# Designing a helical minibinder for FliS

The bacterial flagellar export chaperone FliS presents a chemically mixed site. Nonpolar side chains lie among charged and polar ones, on both its helical body and its C-terminal segment. A binder must cover the oily surfaces without burying polar groups that have no partner, and must keep its own fold while doing so.

The target sequence: MSAAQNMNVYLNNHYEGMTPEKLIHMLYQGALKHLGFARQGLIEKDPKKRGEHLGKVISIISELNTSINPEVNDESTQFLRGLYASMLAELPKVSITNDVKTIDITCSYLKKLNEIWENEVLNNKGKKAGVKANNSGASQPTYGNRYSSGNVIDPKSIFA

The starting design, a 92-residue minibinder: SRRKVRRARRRFREFLRALAQMGAEELIEQLLEFLEQVREEEDVEILEALLEVAEEELEEAEEEGGESTRAFIFMLRFIIGILRERIEQVRQ

Structure prediction before any mutation:
């Protein structure tokens, strides 16, 4: 049951009695709330409301990105950085494109990240401190055997 | 459409195994493109087949355990969540 692993991909920041887990959760919830208001502003053709709330979303995603622990450099932190970078590149375009789809995509992704985060927090609370684990000499195997450049499947072909 | 479903399963399993061996940020672009394709797919049989493959890979990764699969498990859970959301949308 590896879902109970301690997720330390984010820095352990504290602020006035707020746990790091609660802070990250609050950031996800805040971003989702402001995405909803930005979406509403887009539908109502209210560029001031859209822009104000999109700006807050962008700030929150930047904070999430800054909160990633720089000492953890594995596929999960690389994945999070890529996802946040994509959102940060696409969200500003909404002020030009008026594209609700970009807002809905961002909302979908943050919602799933928040769900995973909540599950990890709940499972960690019941876990006994792990044993020192399997230090037995496996030593290498990362998933580490990289495919050669010609072997990565084109995602479009899955649906062809 | 049974052939299309079989082909989707096989290719998706290959895709997930490539992600499990991801050593560079460039595979994130392939993942983002996959997610875009999921959002456009309307055939629930295709989507359910992909979900079954992802769940099989998750079960296998959880049985293997260890630090080397933890990040892959995280990505699989994200992908599974997106697939479930899309299936729900299409069934509406």
């Amino acid at each position: 049951m590896s879902a109970a692993q301690n997720m330390n991909v984010y820095l352990n920041n504290h602020y006035e009695g707020m746990t790091p887990e609660k802070l990250i959760h609050m950031l996800y919830q805040g971003a989702l709330k402001h995405l909803g208001f930005a979406r509403q502003g887009l539908i109502e053709k209210d560029p001031k409301k859209r822009g104000e709330h999109l700006g807050k979303v962008i700030s929150i995603i930047s904070e999430l990105n800054t909160s990633i622990n720089p000492e953890v450099n594995d596929e999960s932190t690389q994945f999070l950085r890529g996802l946040y970078a994509s959102m940060l590149a696409e969200l500003p375009k909404v002020s030009i494109t008026n594209d609700v789809k970009t807002i809905d995509i961002t909302c979908s992704y943050l919602k799933k990240l928040n769900e995973i985060w909540e599950n990890e927090v709940l499972n960690n609370k019941g876990k006994k401190a792990g044993v020192k684990a399997n230090n037995s000499g496996a030593s290498q195997p990362t998933y580490g055997n990289r495919y050669s450049s010609g072997n990565v499947i084109d995602p479009k072909s899955i649906f062809a | 459409s049974r052939r299309k479903v079989r082909r989707a399963r096989r290719r998706f399993r290959e895709f997930l195994r490539a992600l499990a061996q991801m050593g560079a940020e460039e595979l994130i672009e392939q993942l983002l493109e996959f997610l875009e394709q999921v959002r456009e797919e309307e055939d629930v049989e295709i989507l359910e087949a992909l979900l079954e493959v992802a769940e099989e890979e998750l079960e296998e990764a959880e049985e293997e355990g260890g630090e080397s699969t933890r990040a892959f498990i995280f990505m699989l859970r994200f992908i599974i969540g997106i697939l479930r959301e899309r299936i729900e949308q299409v069934r509406q």

All structures and binding changes here come from prediction, not from laboratory measurement. Each candidate makes substitutions in the best binder so far, called the working design, and is compared with it.

## 1. R7→E, A18→V and E41→I

Binder R7 hydrogen-bonds to the backbone of target A160, E41 rests against target F159, and A18 has no steady contact. The modelled interaction gets weaker, and the candidate is dropped. V18 reaches target I153 and I41 still meets F159, but E7 touches nothing, and binder R11 takes over the bond to A160. An acid may suit the target's C-terminus poorly, although the three effects cannot be separated.

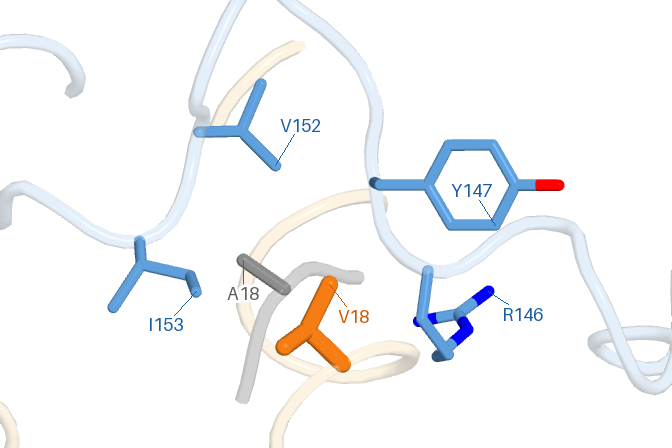
A18→V near target V152 and I153, with the old side chain in gray, the new one in orange and target residues in blue. Only one of the repeated predictions is pictured each time, with dashes for its possible hydrogen bonds; some don't hold up in repeat predictions, and the text doesn't count them.

## 2. R11→Y and L35→A

R11, on binder helix 1, lies against target I153, S157 and I158 and hydrogen-bonds to the S157 backbone. L35, on helix 2, packs against target Y109. The pair is computed to be strongly unfavorable and is discarded. No reliable binding arrangement emerges, so there are no new contacts to read. A rigid ring may fit badly at position 11, or alanine may leave a gap beside Y109.

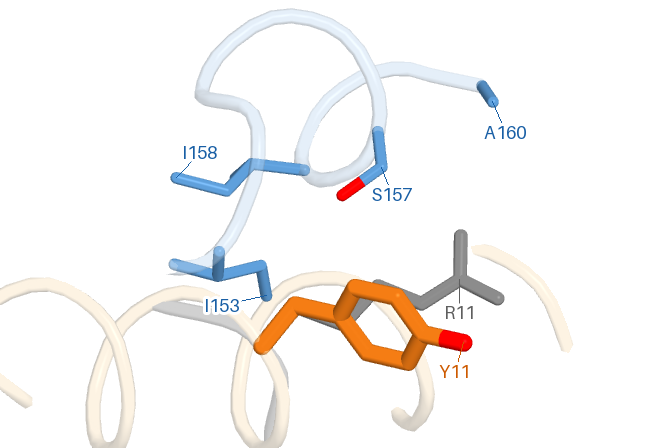
R11→Y laid onto the earlier design's pose, beside target I153, S157, I158 and A160.

## 3. I46→L

I46, on binder helix 3, packs against target F159. The modelled interaction is essentially unchanged, so isoleucine stays. Leucine only grazes the ring and the binder shifts, which suggests some tolerance in the shape of this contact.

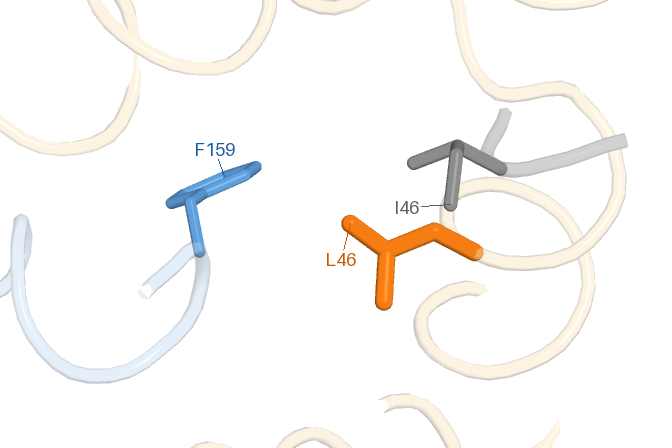
I46→L beside target F159.

## 4. K4→W and A8→V

On binder helix 1, K4 brushes target F159 and A160, while A8 sits against target I158. This candidate weakens the modelled interaction and is set aside. W4 finds no steady partner, V8 scarcely meets I158, and binder R7 loses its bond to A160. The added bulk may push the target's tail away.

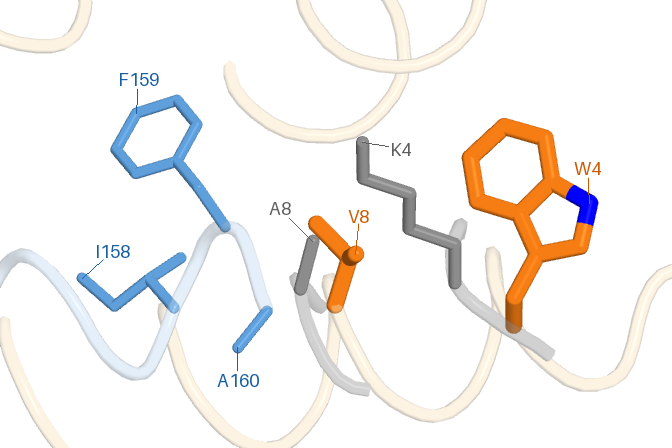
K4→W and A8→V near target I158, F159 and A160.

## 5. A18→L, I28→L and R39→H

Binder A18 has no steady partner, and I28 covers target F79 and G82. R39 packs against target I105 and hydrogen-bonds to Y109. The combination is computed to be neutral and is not kept. L18 gains target I153, but L28 retains only G82 and H39 only I105. Gains and losses may cancel.

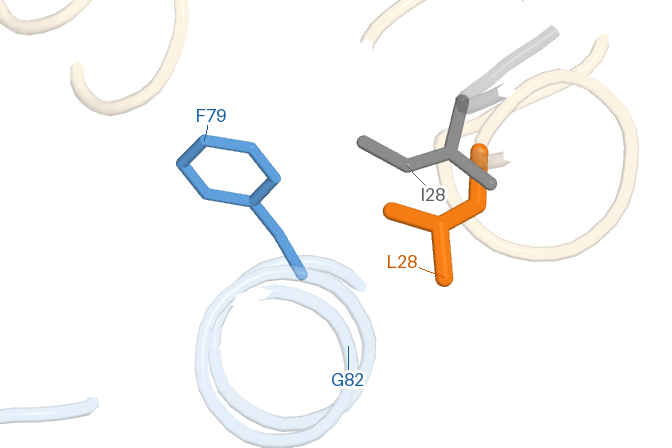
I28→L beside target F79 and G82.

## 6. L27→R

L27, on binder helix 2, packs against target V152. The modelled interaction gets stronger, and this becomes the working design. R27 gives up V152 and forms a salt bridge with target E75. A long, positive side chain probably gains more from reaching that acid than leucine does from its small nonpolar contact.

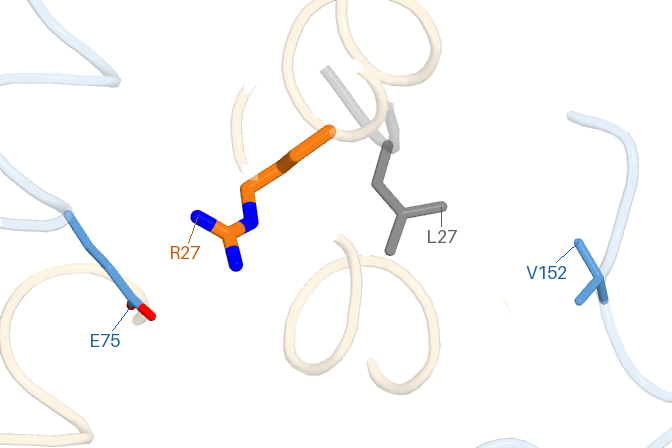
L27→R with target E75 and V152.

## 7. M22→I

M22 lies in the loop after binder helix 1 and makes no steady target contact. Predicted binding stays about level, and methionine remains for now. The pose shifts, but I22 also finds no lasting partner.

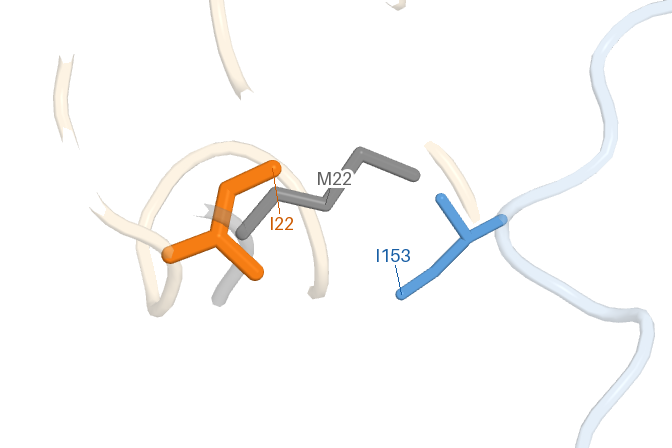
M22→I near target I153.

## 8. R70→K and F74→L

On binder helix 4, R70 has no steady partner, whereas F74 packs against target F79, L80, L113 and I116. The pair is computed to be favorable and is carried forward. L74 keeps F79 and I116, loses the two leucines and adds target S76, which K70 also grazes. The smaller side chain may let the helix settle more comfortably, but the contacts alone do not explain the gain.

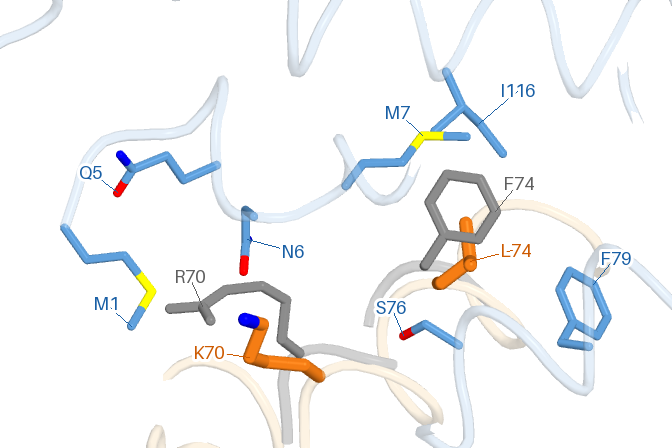
F74→L and R70→K, with target S76, F79 and I116 among the residues drawn.

## 9. A20→L and M75→I

A20, on binder helix 1, has no steady contact, and M75, on helix 4, lies against target F79. Together the substitutions strengthen the modelled interaction, and both enter the working design. I75 keeps F79, while L20 reaches target Y143, as do binder T69 and F72. This new patch around an aromatic ring is a plausible cause, though isoleucine may also contribute.

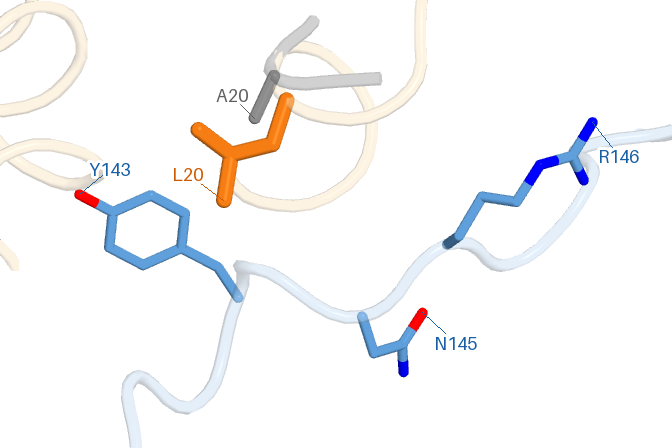
A20→L near target Y143, N145 and R146.

## 10. E14→R and Q37→R

Binder E14 skims target I153, and Q37 packs against target K156 and F159. The modelled interaction hardly moves, so neither substitution is retained. R14 now leans on I153, and R37 keeps both of glutamine's partners. Neither forms a salt bridge, so the added charges seem to offer little.

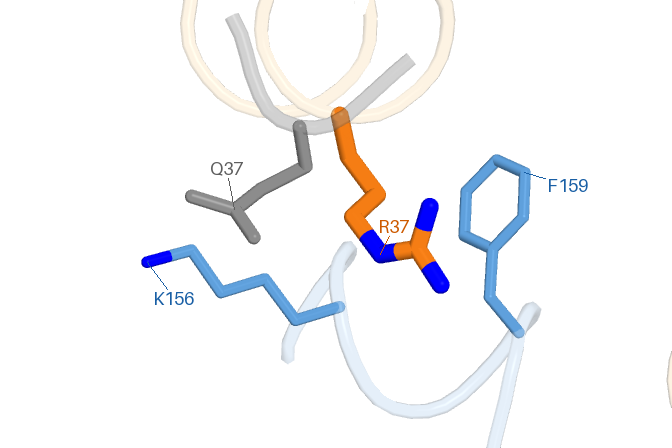
Q37→R beside target K156 and F159.

## 11. S68→A

Binder S68 lightly touches target P141 and Y143. The substitution is computed to be neutral, and serine stays. A68 brushes only P141, suggesting that the hydroxyl matters little here.

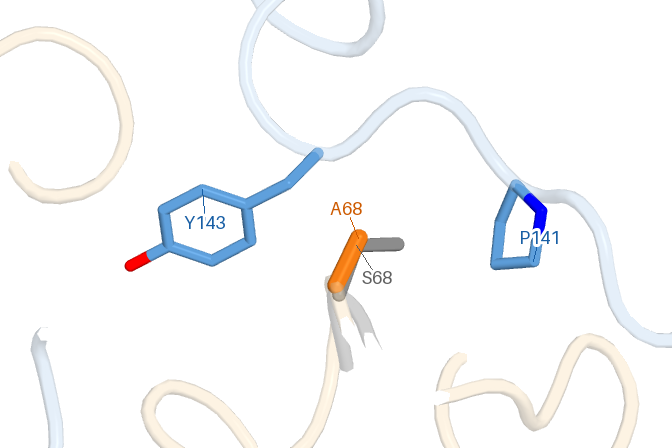
S68→A near target P141 and Y143.

## 12. R27→Y and Q30→V

On binder helix 2, R27 holds its salt bridge with target E75, and Q30 packs against target P155. The modelled interaction gets weaker, and the working design stands. V30 keeps P155 and adds target V152, but Y27 has no steady partner. The pose shifts, and binder L20 leaves target Y143. Losing the charge pair is a likely cost, though valine, which favors helices less than glutamine does, may share the blame.

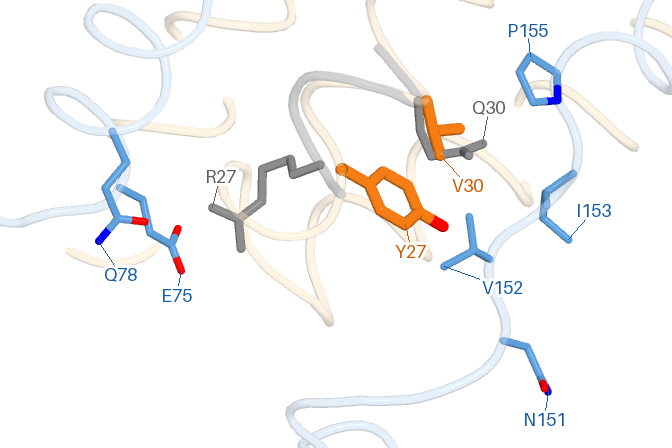
Q30→V and R27→Y near target E75, Q78, V152 and P155.

## 13. V38→K, L50→V and E64→W

Binder V38 grazes target F159, L50 packs against I158 and F159, and E64 hydrogen-bonds to target T142. The set is computed to be unfavorable and is dropped. W64 lies against target P141 and R146, but K38 and V50 have no steady contacts. The pose shifts, and binder R7 and R11 lose their hydrogen bonds to the tail. Adding charge and removing bulk probably spoils the nonpolar seat for I158 and F159.

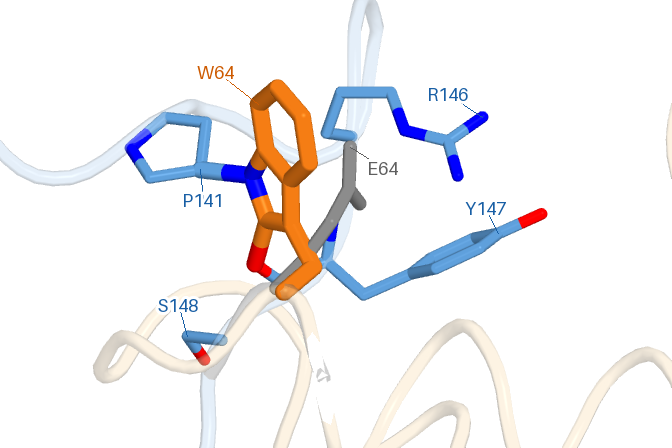
E64→W near target P141 and R146, with the old binder laid onto the new pose.

## 14. L20→E and A71→L

Binder L20 packs against target Y143, and A71, on helix 4, sits against target E75 and S76. The modelled interaction becomes much weaker, and the candidate is discarded. E20 has no steady partner, L71 trades S76 for target F79, and the bridge from binder R27 to E75 breaks. Leucine may crowd a spot suited to alanine, while glutamate gives up a nonpolar contact. Either could be responsible.

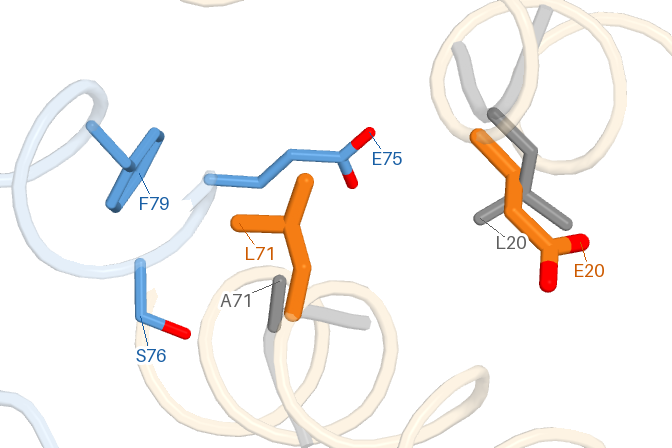
A71→L and L20→E near target E75, S76 and F79, with the old binder laid onto the new pose.

## 15. M22→I, I28→H and E67→P

Binder M22 now brushes target V152, I28 covers target F79 and G82, and E67 has no steady contact. The modelled interaction gets stronger, and all three are carried forward. H28 packs against G82 and hydrogen-bonds to both its backbone and target S86. I22 settles on V152, and P67 grazes target S139. Meanwhile binder L20 moves from Y143 to E75, and R27 exchanges its salt bridge for a hydrogen bond to target Q78.

Histidine is an appealing explanation, since glycine leaves room for a ring that can satisfy nearby polar groups. M22→I was also neutral alone, though in an earlier design. No candidate isolates H28 or P67, so the credit remains shared.

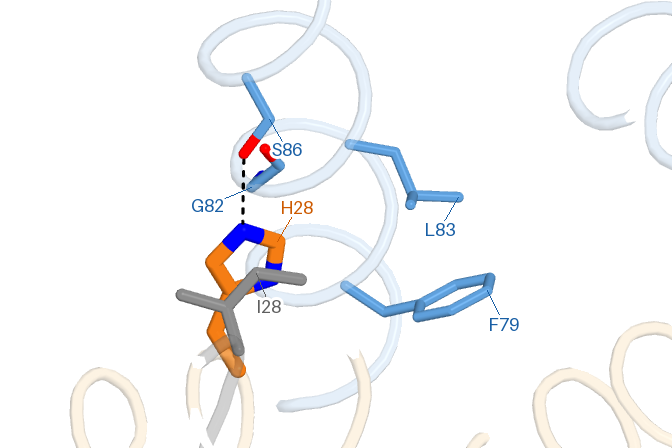
I28→H with target F79, G82, L83 and S86.

## 16. R11→L

Binder R11 packs against target S157 and I158 and hydrogen-bonds to the S157 backbone. Predicted binding is about the same, so arginine stays. L11 preserves the packing, and binder R7 picks up the bond to S157. Position 11 apparently can do without its charge, which makes charge loss a less likely explanation for candidate 2.

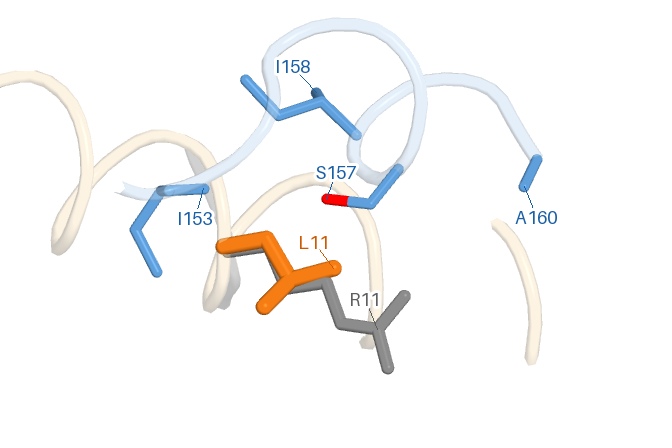
R11→L near target I153, S157, I158 and A160.

## 17. R27→K and R39→P

On binder helix 2, R27 hydrogen-bonds to target Q78, while R39 packs against target I105 and bonds to Y109. The pair is computed to be strongly unfavorable and is not kept. K27 forms a salt bridge with target E75, but P39 retains only I105, and binder H28 loses its bond to S86. The histidine in candidate 5 also lacks the Y109 bond, with no net penalty for that candidate. This points to proline distorting the helix, though a cost from lysine cannot be excluded.

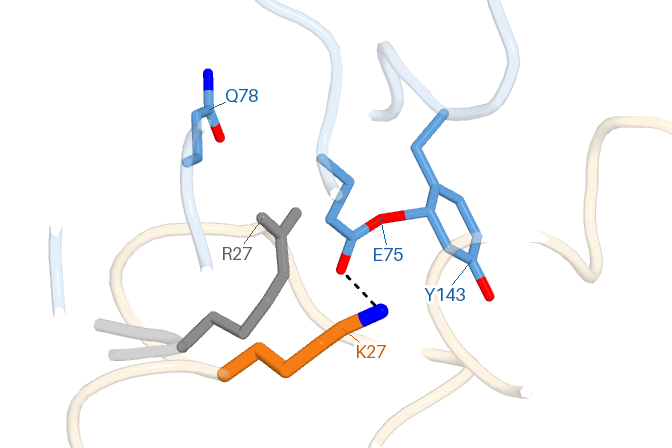
R27→K near target E75, Q78 and Y143.

## What the target asks of a binder

Candidate 15 is the best design overall, with a confidently predicted interface and a modelled interaction far stronger than at the start. It carries A20→L, M22→I, L27→R, I28→H, E67→P, R70→K, F74→L and M75→I.

The final sequence: SRRKVRRARRRFREFLRALLQIGAEERHEQLLEFLEQVREEEDVEILEALLEVAEEELEEAEEEGGPSTKAFILILRFIIGILRERIEQVRQ

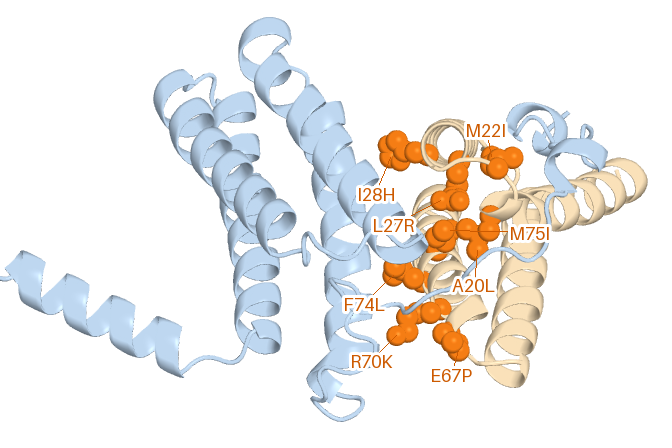
The final complex, with the target in pale blue, the binder in pale orange and side chains that differ from the start as orange spheres.

The predictions favor two largely nonpolar contact surfaces. Binder A8, F12, F15, F34, I46 and L50 cradle the target's tail around P155, I158 and F159. Binder L31, L35, L74, I75, F78 and I82 cover the helical face formed by target F79, L83, Y109, K112, L113 and I116. Several of these binder residues are never varied, so their role is inferred from contacts alone.

Around these surfaces, the predictions favor polar side chains with specific partners. The clearest case is arginine at binder position 27, within reach of target E75 and Q78. The best design also pairs binder H28 with target G82 and S86, R7 with A160, R39 with Y109, R77 with E120 and E85 with K112. It has aliphatic side chains at binder positions 20 and 22, while position 11 accepts either arginine or leucine.

The substitutions to avoid are less certain, because each appears alongside others. The predictions caution against extra bulk at binder positions 4, 8 and 71, acids at 7 and 20, tyrosine at 11 and 27, smaller side chains at 35 and 50, lysine at 38 and proline at 39.